The target is a CHRD domain-containing protein from Aquimarina algiphila, possibly a single domain of it: MKKLLLFLTITIAFCYSCNNDDDEPNVIKQEFVLEEVNNSGIKGLVSIVKSATDYTFFTIILEGTSSGNLYPTHIYNDSLTDDGNIAFSLSEAYRREGDKVAISSTPFSPIDKGDSFFVMTYDELINFDGHVKILKSESDPTVVAQGNIGINAQ

The starting binder is a helical minibinder of 69 residues: SVRDELEALLDQNSDDITIQVIRHMLDGFERQAAAFAASGTPFTDEEILAVYEDLKRMAQATLEWRARQ

Structure prediction before any mutation:
Amino acid sequence: MKKLLLFLTITIAFCYSCNNDDDEPNVIKQEFVLEEVNNSGIKGLVSIVKSATDYTFFTIILEGTSSGNLYPTHIYNDSLTDDGNIAFSLSEAYRREGDKVAISSTPFSPIDKGDSFFVMTYDELINFDGHVKILKSESDPTVVAQGNIGINAQ
Amino acid sequence: SVRDELEALLDQNSDDITIQVIRHMLDGFERQAAAFAASGTPFTDEEILAVYEDLKRMAQATLEWRARQ
């Protein structure tokens, strides 16, 4: 299965925090699954990666996407079941022509530096009381993929 | 520079999905660094260099792991 093989390749590359090997890089990260909804054919994962400076990359990787389409992505408060308000409007996920995945990566600063647009630490993000939804497009708010993150992902 | 070395790694391996992800991390960081500079609260050179070194380290580790598979 082409999508499954791609998923395994991505998972292996970002599974550095589980290492038992001296050659593996010391990368602190956590991943959460994004499941297909509404028969969209779209699924993926959230990958939250901590840098050495505590600057955190909140990354979304989507399979089954259309080239050239912009997929709105948001973090919402509360679990999928309770379905709270938007907490953060992330960078839109985009698949470049010829690529197989759409990617969104939104940096979070651990410190408020006068522009507090995305201020959260790695530990706050991986324990966030929230979920993620990916929308079909700017004009069509149909949810195409979603998943709990942080404390809601059990 | 570290940024030039990182850019070269990303360009030379642009068909690798993990390298594509690291490219998006770099672009997102530079957009935010520019916004902080415009608002009068720039990242220090040391902070910026540390992020570039992290991204380069992640890219190098990915490529080394690929070569062993």
């Amino acid at each position: 299965m082409k999508k499954l093989l791609l998923f395994l390749t991505i998972t292996i590359a970002f599974c550095y925090s589980c290492n038992n090997d001296d050659d593996e890089p010391n990368v602190i990260k956590q991943e959460f699954v994004l499941e297909e909804v509404n028969n969209s054919g779209i699924k993926g994962l959230v990958s939250i990666v901590k840098s050495a400076t505590d600057y955190t990359f909140f990354t979304i990787i989507l399979e089954g996407t259309s080239s050239g389409n912009l997929y709105p992505t948001h973090i919402y408060n509360d679990s999928l079941t309770d379905d709270g308000n938007i907490a953060f409007s992330l960078s839109e996920a985009y698949r470049r022509e010829g690529d197989k995945v759409a990617i969104s990566s939104t940096p979070f600063s651990p410190i408020d530096k006068g522009d507090s647009f995305f201020v959260m630490t790695y530990d706050e993000l991986i324990n966030f009381d929230g979920h993620v939804k990916i929308l079909k497009s700017e004009s069509d708010p149909t949810v195409v993929a979603q998943g709990n993150i942080g404390i809601n992902a059990q | 520079s570290v940024r030039d070395e990182l850019e070269a790694l990303l360009d030379q391996n642009s068909d690798d999905i993990t390298i594509q992800v690291i490219r998006h991390m770099l672009d997102g960081f530079e957009r935010q660094a520019a916004a902080f500079a415009a608002s009068g609260t720039p990242f220090t050179d040391e902070e910026i260099l540390a992020v570039y070194e992290d991204l380069k380290r992640m890219a190098q580790a990915t490529l080394e792991w690929r070569a062993r598979q």

The site is a patch of target strands carrying V49, Y55, F57, T59, I61 and I103, bordered by loops that supply R96, D99, K113 and F117. The binder approaches it with helices 2 and 3 and the loop between them. All structures and binding outcomes here are computed, not measured. Each step mutates the binder and is compared with the parent sequence, the best design so far.

What does E47L do in helix 3?

Prediction: affinity falls sharply. E47 forms a salt bridge with target K113, whereas leucine lies against target Y55 and F117, and binder F43 loses its hold on the site. The new nonpolar contacts apparently cannot replace the charge pair. The parent keeps E47.

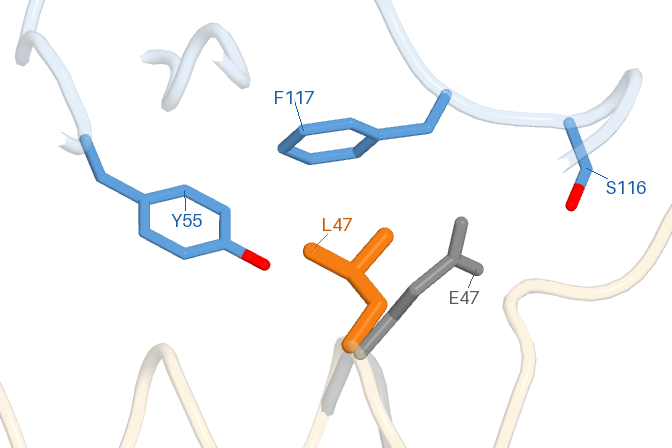
E47L near target Y55, S116 and F117, with the old binder overlaid on the new pose; in the close-ups the old side chain is gray, the new one orange and target residues blue. Here and below, any dashes link polar atoms that lie close in one sampled model; a bond that most other predictions lack is treated as absent in the text.

How does M25L fare in helix 2?

Prediction: a steep fall in affinity, so M25 stays. Methionine reaches target V49 and F57; leucine keeps F57 but trades V49 for S105. A slender, flexible chain probably fits this hydrophobic patch better than a shorter, branched one.

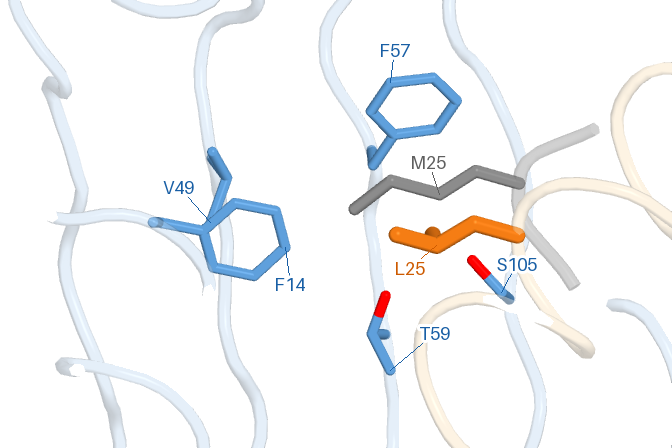
M25L with target V49, F57 and S105.

What about M58F, in helix 3?

Prediction: affinity holds about level. Both side chains rest on target V49, so the ring fits but finds no new partner. The parent is unchanged.

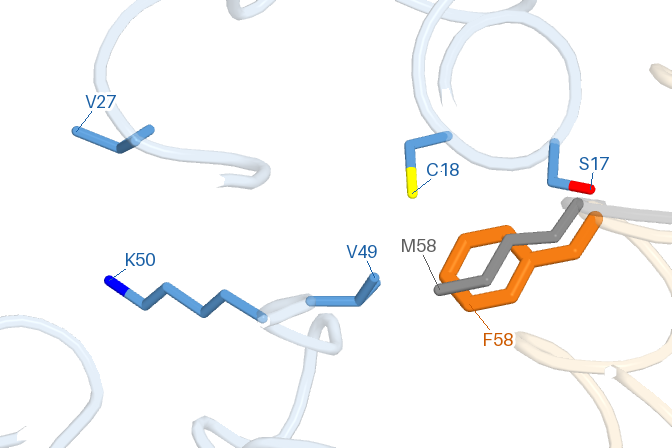
M58F beside target V49 and K50.

Where does V21L+R66Y lead?

Prediction: affinity falls a long way, and the pair is dropped. V21, in helix 2, nestles among target F14, I61 and I103, while leucine meets only T59. Position 66, in helix 3, goes from grazing the target to having no lasting contact. The binder shifts and the bridge from E47 to target K113 breaks. Crowding at 21 is plausible, but neither mutation is tested alone.

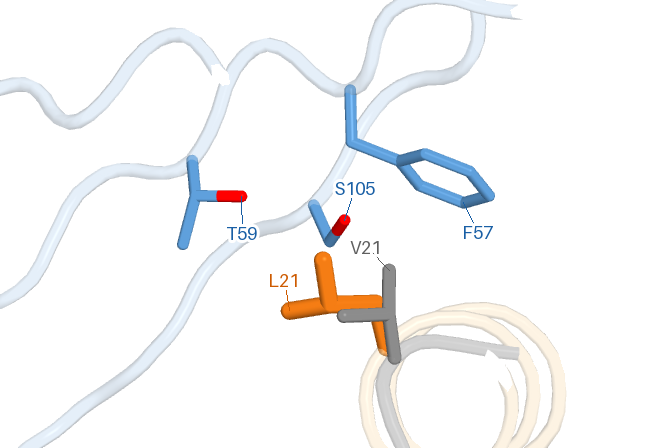
V21L near target F57, T59 and S105, with the old binder overlaid on the new pose.

What happens with H24K+F29H in helix 2?

Prediction: little change in affinity. Lysine lies on target I103 as histidine does, presumably using its hydrocarbon stem, and position 29 makes only glancing contact with either ring. Neither mutation is kept.

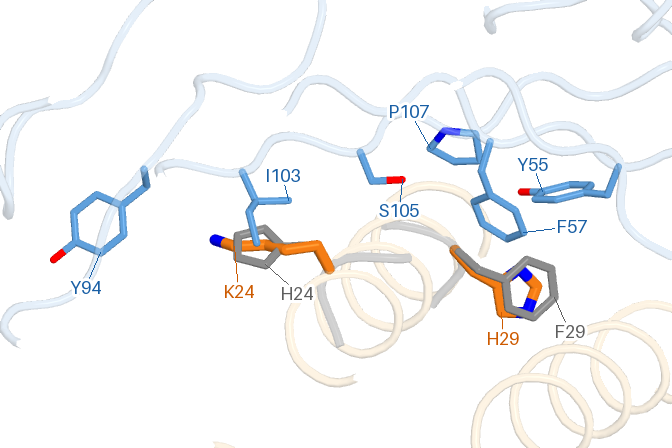
H24K+F29H with target Y55, F57, I103 and P107.

And Q32W, farther along that helix?

Prediction: affinity stays roughly where it is. Glutamine hydrogen-bonds to the backbone of target P107; tryptophan instead spreads over Y55, P107, S109 and F117. Broader packing may just offset the lost bond, and Q32 remains.

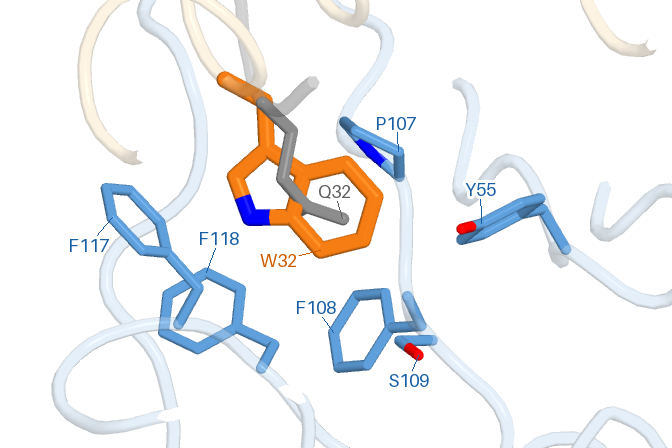
Q32W among target Y55, P107, S109 and F117.

What comes of Q20W+F36M, both in helix 2?

Prediction: affinity falls. Tryptophan preserves the hydrogen bond to target D99 and adds packing on R96 and I103, while methionine touches target K113 as phenylalanine does. Binder Q32 loses its bond to the target backbone, but the contacts give no clear cause. The pair is set aside.

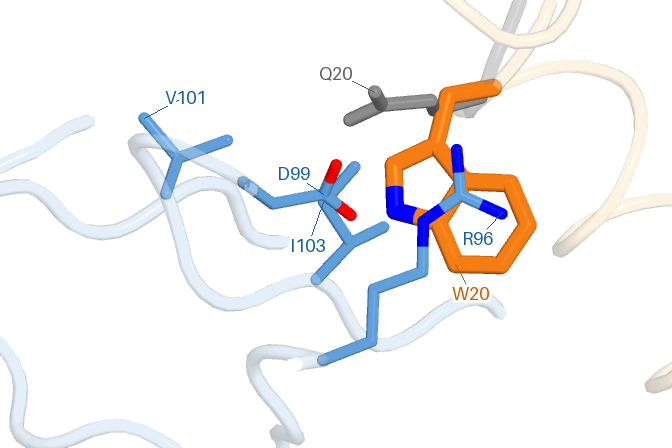
Q20W with target R96, D99 and I103.

How does the design respond to F36S+D54Q?

Prediction: with this pair affinity falls, and the parent stands. Serine exchanges packing on target K113 for a hydrogen bond to D115. In helix 3, glutamine reproduces aspartate's contacts with target S51 and A52, backbone hydrogen bond included. Losing the ring at 36 may be the cost, as in the previous step, though a second mutation clouds both cases.

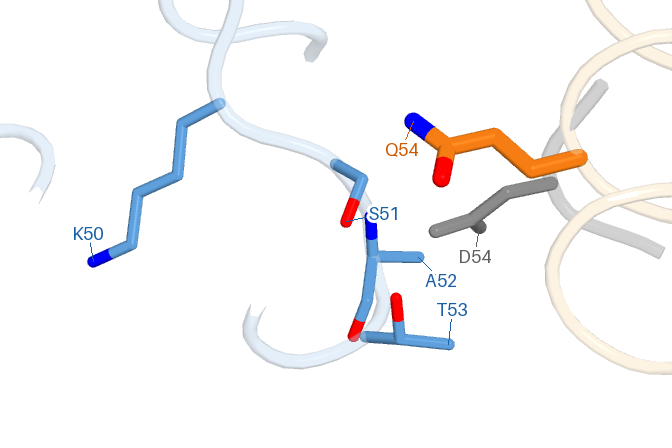
D54Q beside target S51 and A52.

What does F43W do in the loop between helices 2 and 3?

Prediction: affinity rises. Tryptophan has the same target partners, Y55 and K113, and its larger ring may cover them more fully. Binder R31 also gains a hydrogen bond to target S91. F43W joins the parent sequence.

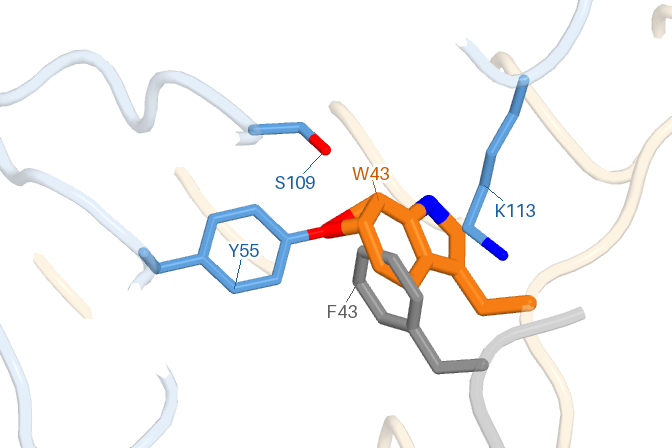
F43W with target Y55, S109 and K113.

What is the effect of I17V, early in helix 2?

Prediction: no real change in affinity. The shorter valine keeps target I10 and lets go of V101, which suggests that contact matters little. The parent retains I17.

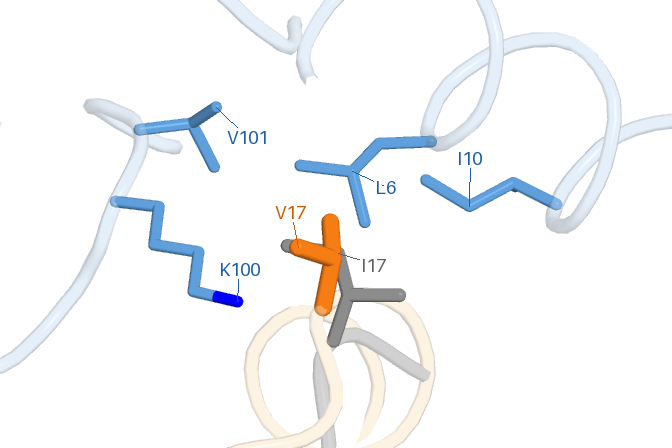
I17V near target I10 and V101.

What follows from the charge reversal R31E in helix 2?

Prediction: affinity is about the same, and R31 stays. Glutamate only brushes target S91, where arginine makes a hydrogen bond. That bond therefore seems unlikely to explain the gain from F43W.

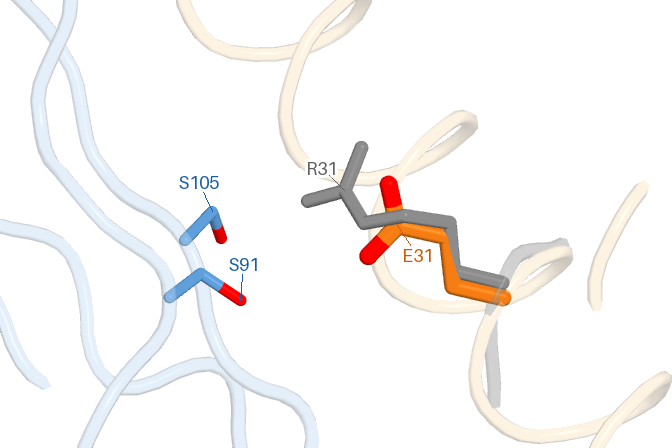
R31E near target S91 and S105.

How about R68A, at the end of helix 3?

Prediction: affinity hardly moves. Arginine just skims target S17 and C18, and alanine makes no sustained contact. Binder T18 and V21 also leave target F14 without evident cost. The mutation is not adopted.

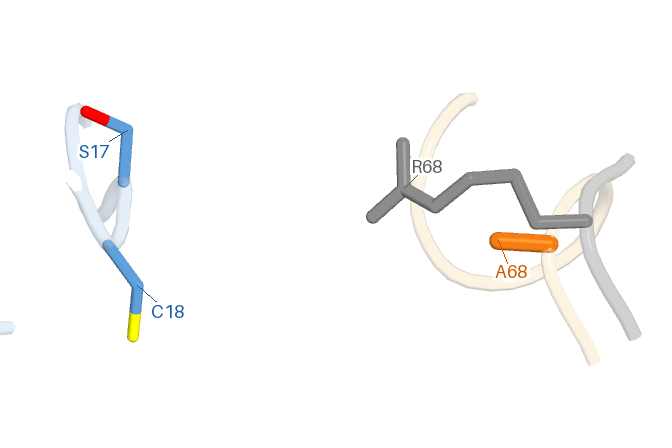
R68A near target S17 and C18.

What do we get from E47I+M58Y?

Prediction: a large fall in affinity. Isoleucine gives up the salt bridge to target K113 and scarcely reaches Y55. Tyrosine moves from methionine's contact with target S51 to Y16 and V49, and hydrogen-bonds to the K50 backbone. Since a ring at 58 was tolerated earlier and E47L was not, position 47 is the likelier cause. Both are discarded.

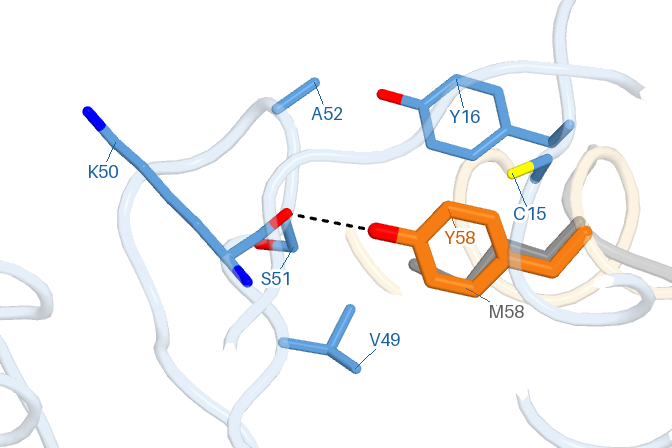
M58Y with target Y16, V49, K50 and S51.

How does W43L+R57E turn out?

Prediction: affinity rises, and both mutations enter the parent sequence. Leucine stays on target K113 but swaps Y55 for F117. Position 57, in helix 3, loses a faint touch on target A52. The binder settles into a shifted pose, with its F29 and Q32 against target F117 and its A35 backbone hydrogen-bonded to target S116. The smaller loop residue may allow this seating, although the pair is tested together.

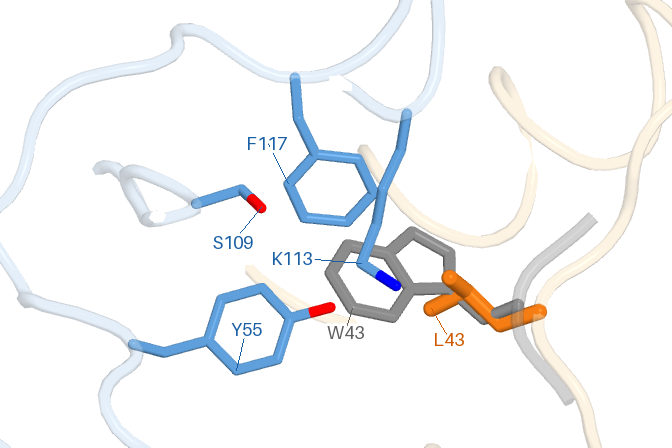
W43L among target Y55, K113 and F117.

What does E7R+E57R change?

Prediction: affinity is essentially steady. Position 7, in helix 1, has no stable target contact either way, and R57 only grazes target E24 and A52. Binder R23, H24 and D27 lose target R96 at no apparent cost. Restoring R57 so harmlessly points toward L43 as the source of the previous gain, with E7R a caveat. The parent keeps E7 and E57.

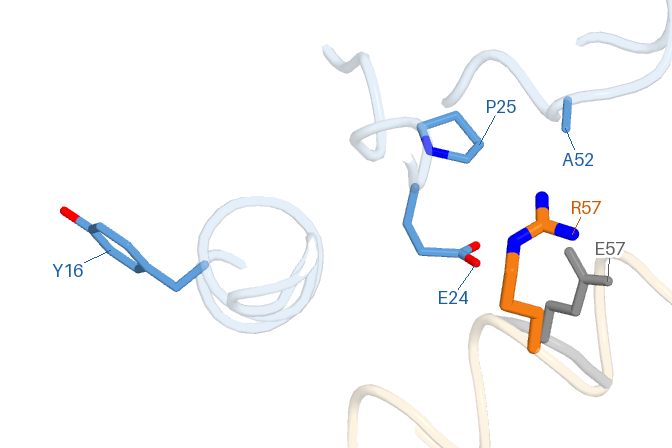
E57R near target E24, P25 and A52.

What is the result of V21R+M25L?

Prediction: affinity falls heavily, and no reliable pose emerges, so new contacts cannot be read. In the parent, V21 sits on target T59 and I61, and M25 on V49 and F57. M25L was already costly alone, and a long, charged arginine probably suits this largely nonpolar patch poorly. Neither is carried forward.

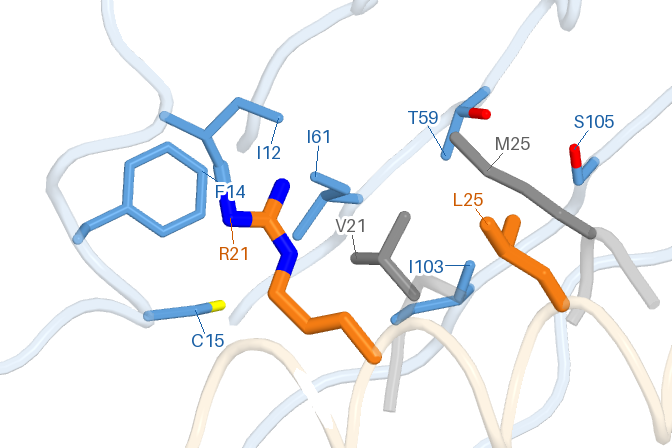
V21R+M25L with target T59, I61, I103 and S105.

Where does S14N+E47H take the design?

Prediction: affinity falls markedly, leaving the parent in place. Position 14, in the loop before helix 2, hardly meets target D99 with either residue. Histidine at 47 leans on target Y55 instead of pairing with K113. The binder moves, and its backbone bonds to target S116 disappear. As with leucine and isoleucine, the missing negative charge is the likely reason.

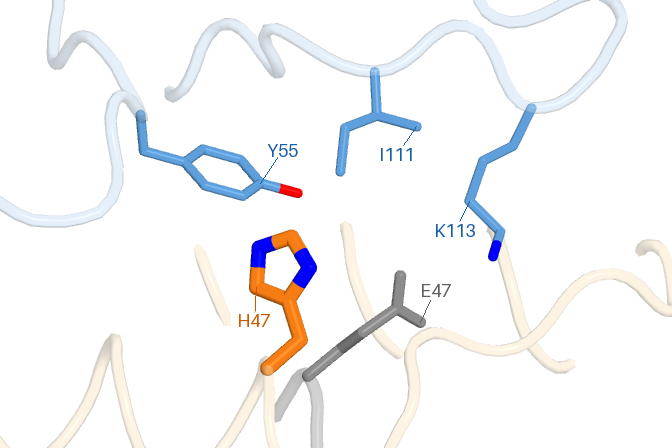
E47H near target Y55 and K113.

What happens with D27N+V51M?

Prediction: affinity is close to unchanged. In helix 2, asparagine loses the salt bridge to target R96. In helix 3, methionine keeps target Y55 and reaches F57 in place of T53. Either both changes matter little or they cancel, and the pair is not kept.

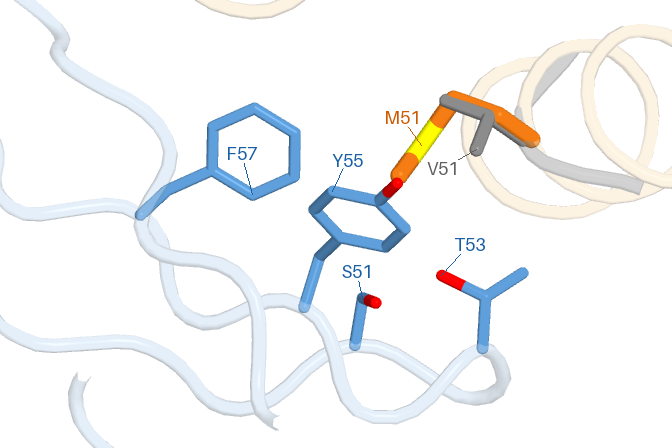
V51M among target T53, Y55 and F57.

The best design comes from W43L+R57E and differs from the start by F43L+R57E. Its predicted affinity is far higher than the start's, and its interface is modelled with confidence: SVRDELEALLDQNSDDITIQVIRHMLDGFERQAAAFAASGTPLTDEEILAVYEDLKEMAQATLEWRARQ

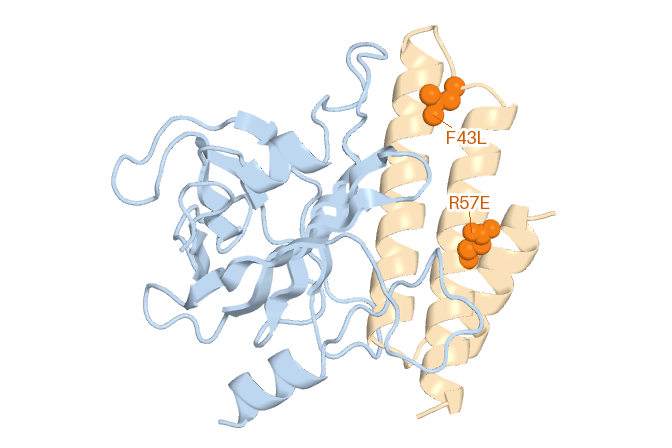
The final complex, target in pale blue and binder in pale orange, with orange spheres marking the side chains that differ from the start.

What, then, does this target want? The predictions favor glutamate at binder position 47, paired with target K113; every design that replaces it fares much worse. Over the target's strands they favor flexible methionine at 25, against V49 and F57, and probably compact valine at 21, against T59 and I61.

At the target loop bearing K113, S116 and F117, they favor nonpolar packing from binder 43 and 36. Tryptophan improves on phenylalanine at 43, and leucine accompanies the best pose. Phenylalanine is the safest choice at 36. Binder Q20 and D54 add hydrogen bonds to target D99 and A52, though their contributions are not isolated.

Binder positions 17, 31, 32, 58 and 68 each tolerate the single substitution tried, and the salt bridge to target R96 looks dispensable. The predictions argue against removing the charge at 47, placing leucine at 25 and, less certainly, enlarging 21. Extra contacts alone are no sign of higher predicted affinity.